# Shaping a minibinder against a Parcubacteria response regulator domain

The target is a response regulatory domain-containing protein from the Parcubacteria group, and the sequence used may be just one domain of it.

Target sequence: MSQKKILIIEDSADLADSLEDMLIFKGYHAIKASTGIAGLKIAPQEKPDLILLDLKLPDIDGYEVLRKLRMDDWGRTARVLVLTASDTTDVVPTDLDLPTEDILHKSHWGIENLAARIEGELLTKDKLK

The binding site is largely helical, flanked by loops. The binder is a 63-residue minibinder that approaches it with two helices.

Starting binder: SQDEIDDAIDEAFKTILAELREKVLEHPPGSPANEEYASEFFATLDELIEHREERRRRRRARQ

Predicted starting complex, target first:
Amino acid sequence: MSQKKILIIEDSADLADSLEDMLIFKGYHAIKASTGIAGLKIAPQEKPDLILLDLKLPDIDGYEVLRKLRMDDWGRTARVLVLTASDTTDVVPTDLDLPTEDILHKSHWGIENLAARIEGELLTKDKLK
Amino acid sequence: SQDEIDDAIDEAFKTILAELREKVLEHPPGSPANEEYASEFFATLDELIEHREERRRRRRARQ
């Protein structure tokens, strides 16, 4: 019965607000962080069921956010979907255990497809455990 | 300028999304009107995301 909680780490206020609204309309509890450092403080405190992590943040690289998250006891197994700009072909660091299917290119996934992926992630209890 | 045009488009999206948010919330969750306004919100959000990616592509092309 508990509502699933999702943390959005995204520096664009307009995009973060709109993503928050989409999650609310789909019945989720949404929390926002506008910087990587803020996200790293909020995540272990709020213990969200899923983190949406933008790679382009004003303070630190999103992959570095993920790396630091994995150093926290709770964060070691936290569920993360990475959002990235469609025009980047950055090499995915191999030390992060980040499957390519968990990296979503913003202009390719459409909001309805993102919402469906989020639902699927939250229904799969054993995907990362 | 292109930056002024892009800023105006951003502001238009913000206005439209805010109005659609209010219309979604005016109707019970799961009602036909709620779902129709939410669908319109999602389509508009898709357009905003594409607009921001296009701005980003133009910035890279100038480099």

On the target, Leu15, Met22, Phe25 and Ile111 offer hydrophobic surface, while Asp14, Asp21, Lys56, Asp87 and Lys106 supply charge. All structures and binding changes described here are computed predictions, not measurements. Each variant is compared with its parent, the best design up to that point, and edits always refer to the binder.

## Around target Asp21 and Phe25

Carrying R21Y, the binder is predicted to bind far more weakly than its parent. Binder Arg21, in helix 1, lies against target Asp21 and Phe25 and forms a salt bridge with the aspartate. With tyrosine, no reliable binding pose emerges. A ring could cover Phe25 but cannot supply the positive charge, which may explain the loss.

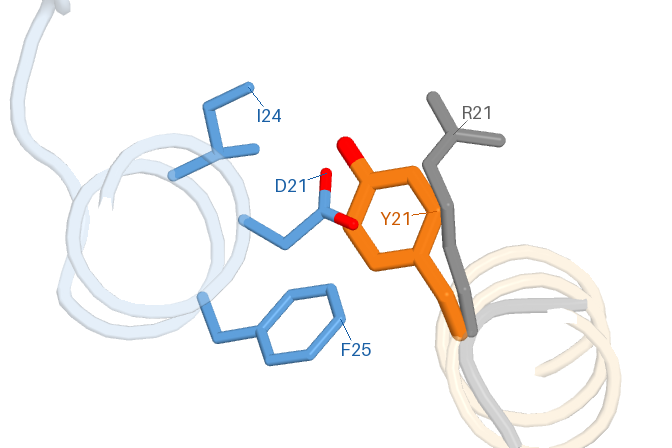
R21Y laid onto the parent's pose beside target Asp21, Ile24 and Phe25, with the old side chain gray, the new one orange and target residues blue. Throughout, dashed lines are the polar contacts of just the one model drawn; the text follows the consensus of the predictions, so the two can differ.

The thing to know about L25Y/R60Q is that it weakens the predicted interaction. Binder Leu25 only grazes target Phe25, whereas Tyr25 hydrogen-bonds to its backbone. Near the end of helix 2, Gln60 gives up the salt bridge from Arg60 to target Asp87. The pose shifts, gaining some packing along helix 2 but breaking the bridge between binder Arg21 and target Asp21. The lost charge pairs may outweigh the gains, though either edit could be responsible.

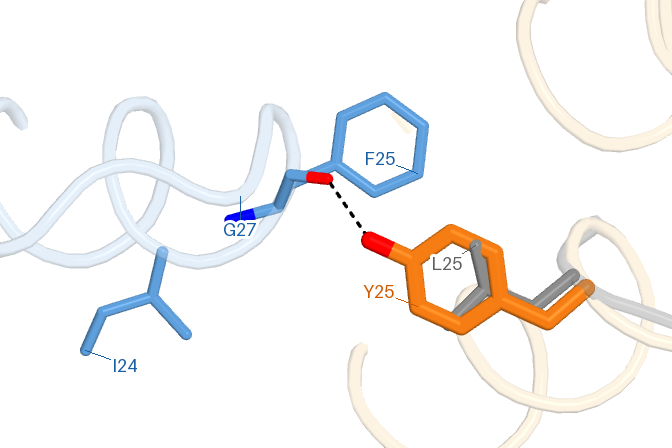
L25Y near target Ile24, Phe25 and Gly27, with the old binder laid onto the new pose.

Consider F41M: the computed affinity falls sharply, and the binder can no longer be placed with confidence. Binder Phe41, in helix 2, rests on target Ser18, Asp21 and Phe25. Methionine is also hydrophobic, so the ring's flat, rigid shape probably matters here.

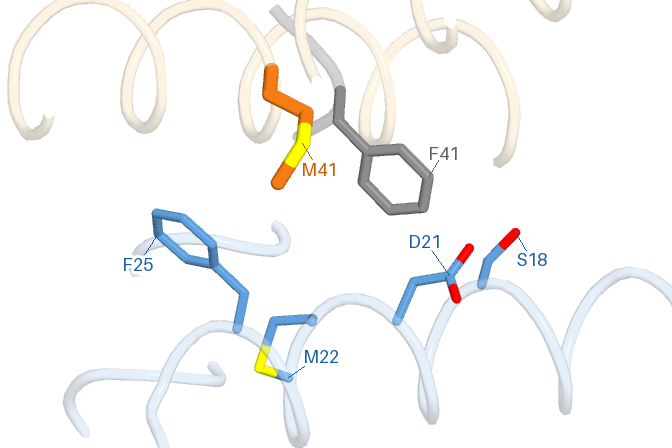
F41M with target Ser18, Asp21, Met22 and Phe25.

## The polar rim and the hydrophobic center

For R52K/E53Y, the predicted effect is strongly unfavorable. In the parent's helix 2, Arg52 hydrogen-bonds to target Ser12 and pairs with Asp14, while Glu53 lies against target Ala85 and Lys106. Lysine keeps the charge but lacks arginine's forked hydrogen-bonding group, and tyrosine adds bulk. Without a dependable pose for the variant, neither explanation can be singled out.

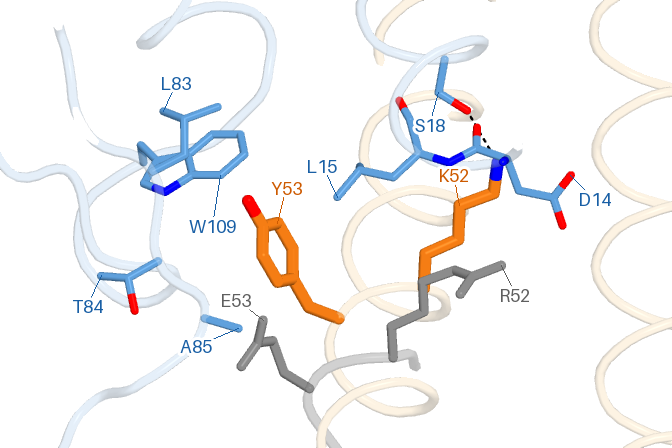
R52K/E53Y with target residues including Asp14, Leu15, Thr84, Ala85 and Trp109.

With F41Y/E50Y, the binder's modelled binding is impaired and its placement becomes uncertain. The first edit adds a hydroxyl to the ring facing target Ser18, Asp21 and Phe25. The second enlarges a helix 2 residue that only brushes target Ser107. Burying a hydroxyl can be costly, but the other tyrosine may contribute too.

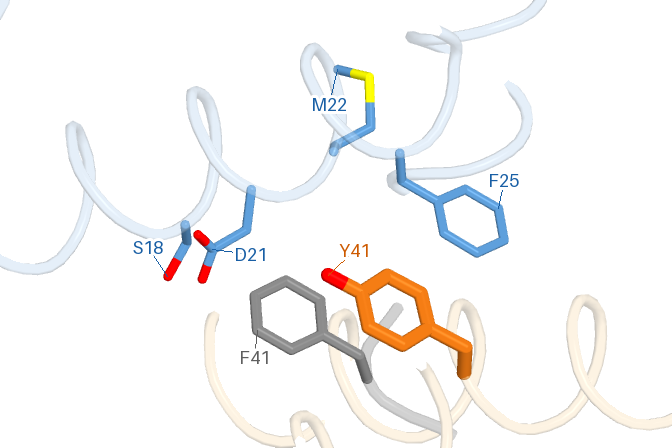
F41Y with target Ser18, Asp21, Met22 and Phe25.

K14L/F42A greatly strengthens the predicted interaction. In helix 1, Leu14 still contacts target Asp14 but drops the salt bridge Lys14 made, and binder Asp10 now sits near that same acid. In helix 2, Phe42 spanned target Met22, Phe25, Lys26, Ile111 and Glu112, whereas Ala42 meets only the last two.

These contacts do not explain the gain. Perhaps the smaller side chain lets the helix sit more comfortably, but neither edit is tested alone. Both carry forward in the new parent.

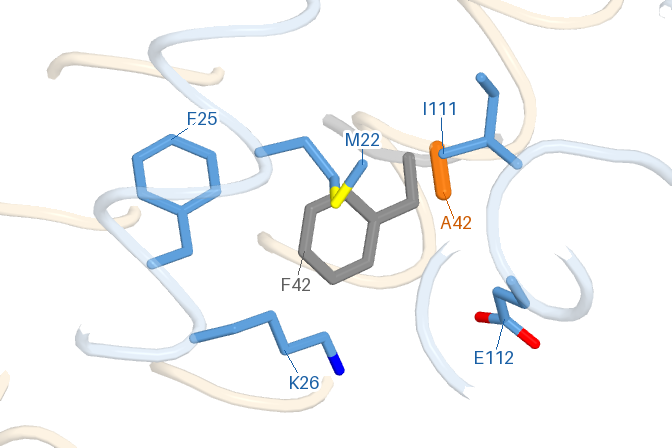
F42A with target Met22, Phe25, Lys26, Ile111 and Glu112.

Take L14Y/A38M next, which leaves the predicted affinity much lower than the new parent's. Binder Tyr14 keeps contact with target Asp14 and adds a hydrogen bond to the backbone of target Leu15. In helix 2, Met38 settles against target Phe25, which alanine scarcely reached. However, binder Arg52 loses its salt bridge to target Asp14, a plausible cost of placing a large ring nearby.

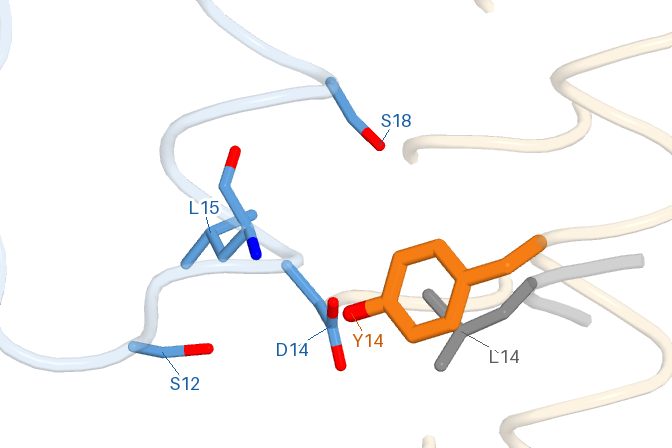
L14Y with target Ser12, Asp14, Leu15 and Ser18.

The effect of L17I/F41P on computed binding is severely unfavorable, with no trustworthy pose remaining. Binder Leu17, in helix 1, makes only glancing contact with target Ser18, and isoleucine moves its branch closer to the backbone. Proline removes the Phe41 ring from target Phe25 and tends to disrupt helices. Either edit could do harm.

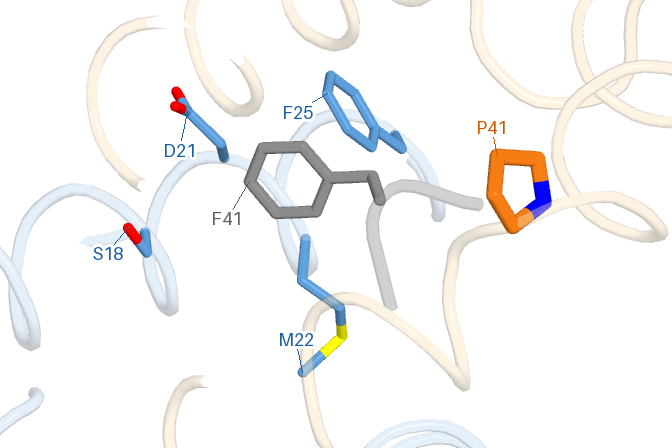
F41P laid onto the parent's pose, with target Ser18, Asp21, Met22 and Phe25.

## Facing target Met22 and Ile111

Bearing A38W/L45F, the binder is expected to bind much less well. Binder Trp38 spreads over target Met22, Phe25, Lys26, Ile111 and Glu112, hydrogen-bonding to the glutamate. Phe45 adds target Leu15 and Leu19 to the Ser18 and Ile111 contacts that leucine made. Yet binder Ala42 and Asp46 both lose their packing against target Ile111. The two rings may prop helix 2 away, showing how new contacts can displace existing ones.

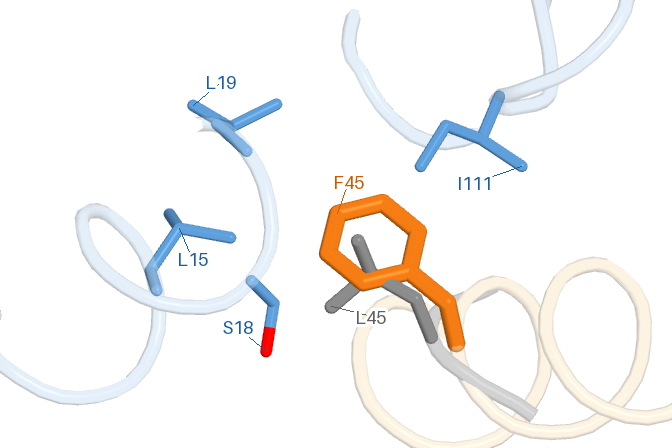
L45F with target Leu15, Ser18, Leu19 and Ile111.

The point about L45M is that it weakens the modelled interaction. Binder Met45 retains target Ser18 and Ile111 and also reaches Leu19, so the contacts alone give no reason for the decline. Leucine's compact, branched shape may fit better than a longer, more flexible chain.

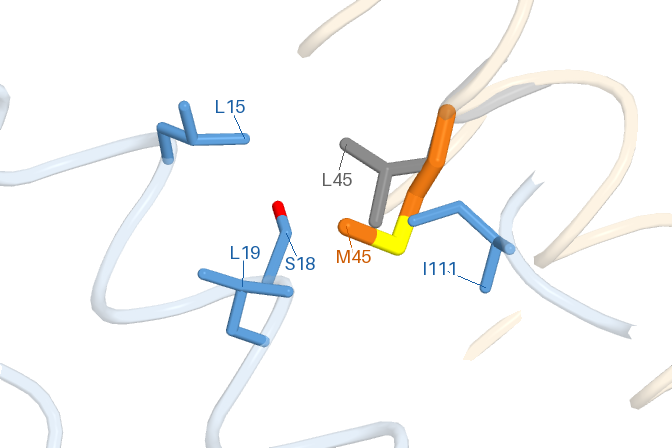
L45M with target Leu15, Ser18, Leu19 and Ile111.

Now consider L25K/A38L, for which predicted affinity drops steeply. Binder Leu25 rests against target Phe25 in this parent, and Lys25 keeps that contact, while Leu38 adds packing with target Met22 and Phe25. Bringing a charge to this hydrophobic patch may be costly, or leucine may crowd it. The pair does not distinguish these possibilities.

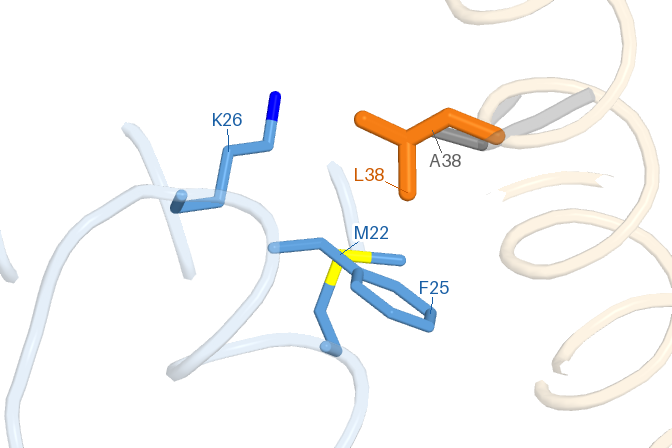
A38L with target Met22, Phe25 and Lys26.

## Charged contacts and their neighbors

For R21E, the forecast is highly unfavorable, and no convincing pose is found. The edit reverses the binder's charge opposite target Asp21, presumably turning a salt bridge into repulsion. Together with the tyrosine variant, it suggests that this position needs a positive side chain.

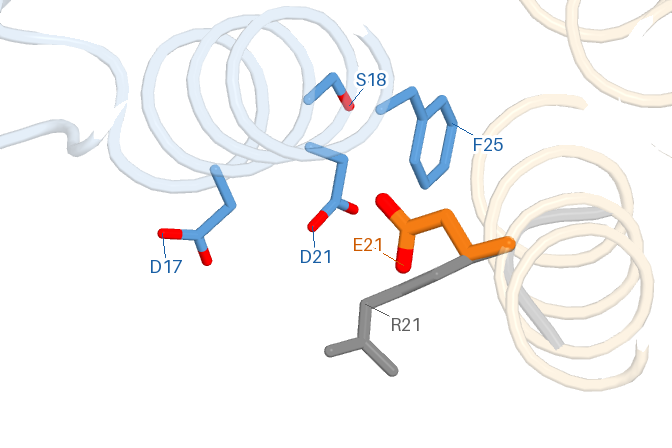
R21E laid onto the parent's pose, with target Asp17, Ser18, Asp21 and Phe25.

Carrying R21K/D46E, the binder is greatly impaired in predicted binding. Both edits conserve charge, and binder Lys21 preserves the salt bridge to target Asp21 and the contact with Phe25. In helix 2, Asp46 nestles against target Gly110 and Ile111 and hydrogen-bonds to the Ile111 backbone, whereas the longer Glu46 only skims this region. Losing that short-range bond is the likelier cause, although binder Leu25 also leaves target Phe25 and lysine is not tested alone.

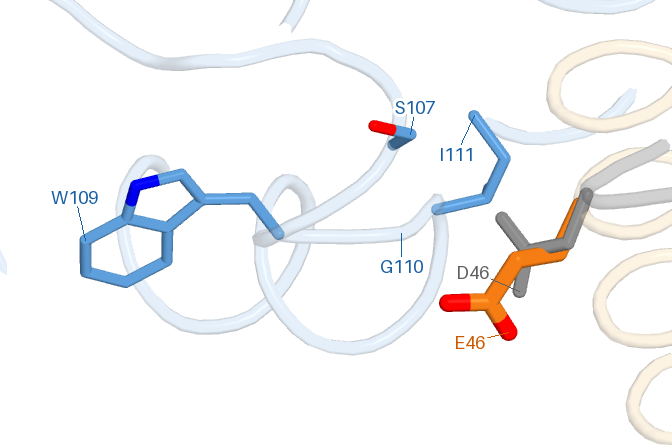
D46E with target Ser107, Trp109, Gly110 and Ile111.

What matters about V24Y/A42Q is that it drastically weakens the computed interaction, leaving the pose unresolved. Binder Val24, in helix 1, contacts target Phe25, and Ala42 sits against target Ile111 and Glu112. Both replacements are larger and more polar, so crowding at either position is plausible.

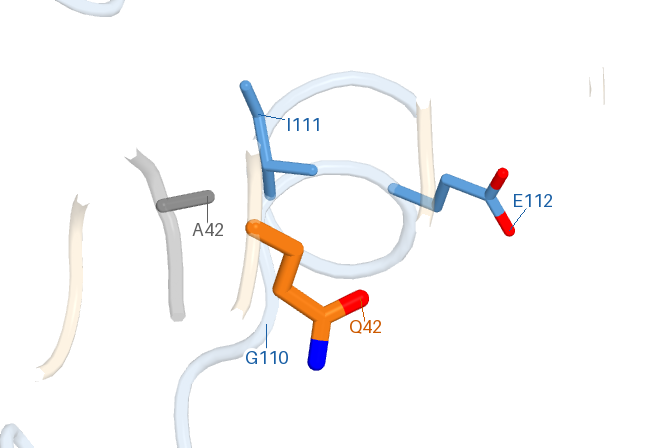
A42Q with target Gly110, Ile111 and Glu112.

Consider L17I by itself: the expected affinity is far below the parent's. Both side chains merely brush target Ser18, and the only other change is that binder Asp10 no longer lies near target Asp14, so the contacts leave the loss unexplained. Isoleucine suits helices less well than leucine and may disturb the binder's own packing. The earlier L17I/F41P result therefore cannot be assigned to proline alone.

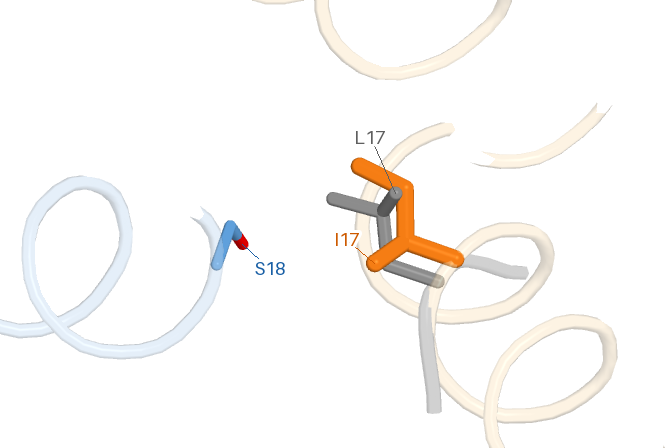
L17I beside target Ser18.

## The periphery of the interface

For R56E, the predicted effect is favorable. Binder Arg56, late in helix 2, has no persistent contact with the target in this parent, though in the starting design it lay near target Lys56 and Lys106. Glu56 lightly touches target Lys56, and binder Glu53 gains a hydrogen bond to the backbone of target Ser86. An acid probably suits these positive surroundings better and helps this end of the helix settle. R56E joins K14L/F42A in the parent.

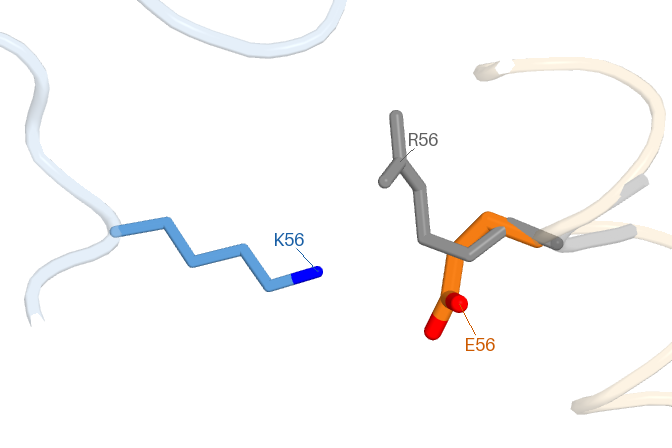
R56E beside target Lys56.

With A38I/E40Q, the binder is essentially unchanged in modelled binding. Binder Ile38 lies against target Met22 and Phe25, and binder Phe41 and Ala42 also pick up Met22. Position 40 stays clear of the target with either side chain. The extra packing brings no net benefit, so the parent is kept. Still, position 38 can evidently hold something larger than alanine, and size there cannot by itself explain the earlier losses.

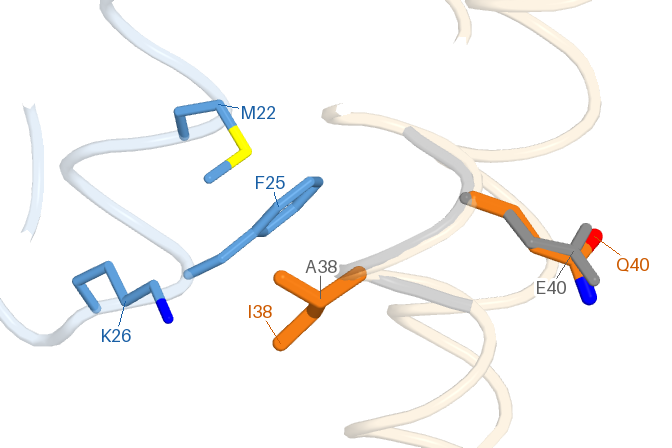
A38I/E40Q with target Met22, Phe25 and Lys26.

T15A leaves the predicted interaction about where it was. Neither threonine nor alanine at this helix 1 position makes lasting contact with the target, which fits a neutral result. The edit is not retained.

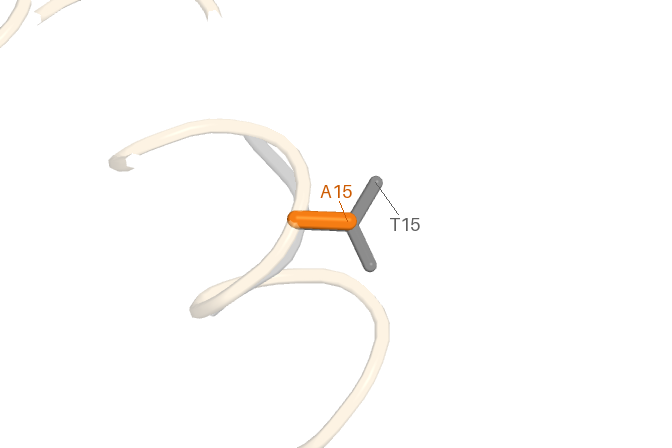
T15A, with no target residue close enough to be drawn.

## What this target wants from a binder

The best design carries K14L/F42A/R56E and is predicted to bind far better than the starting binder, with a confidently modelled interface.

Final binder: SQDEIDDAIDEAFLTILAELREKVLEHPPGSPANEEYASEFAATLDELIEHREERERRRRARQ

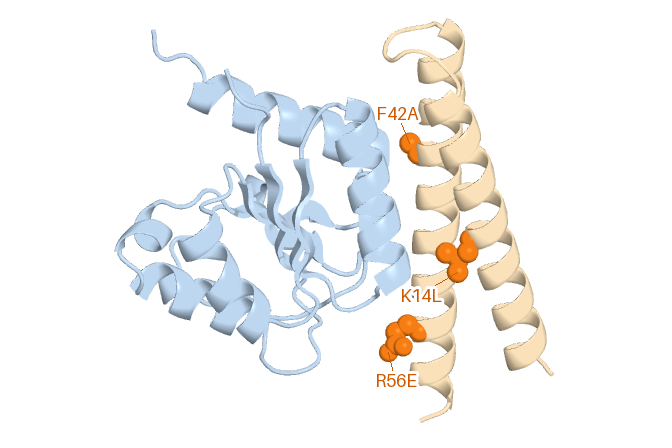
The final complex, with the target pale blue, the binder pale orange and side chains that differ from the start as orange spheres.

The predictions favor a closely fitted hydrophobic center. On the binder, that means phenylalanine at 41 against target Ser18, Asp21 and Phe25, and leucine at 45 against target Ser18 and Ile111. Binder Val24 and Leu25 also cover target Phe25, while the unedited Ile49 lies against target Leu15 and Ile111. Leucine at 14 and alanine at 42 are favored as a pair, and leucine is preferred to isoleucine at 17.

Around that center, they favor a positive residue at binder position 21 facing target Asp21, and glutamate at 56 near target Lys56. The best design also keeps Asp46 bonded to the target's Ile111 backbone, Arg52 engaging target Ser12 and Asp14, and Glu53 bonded to target Ser86 and Ser107. The case for these three rests on paired edits.

The predictions argue against removing the positive charge at binder position 21, replacing the Phe41 ring, or adding bulk simply to gain contacts. Even conservative substitutions deserve caution, since this site appears to distinguish side chains by shape and reach as well as by charge and hydrophobicity.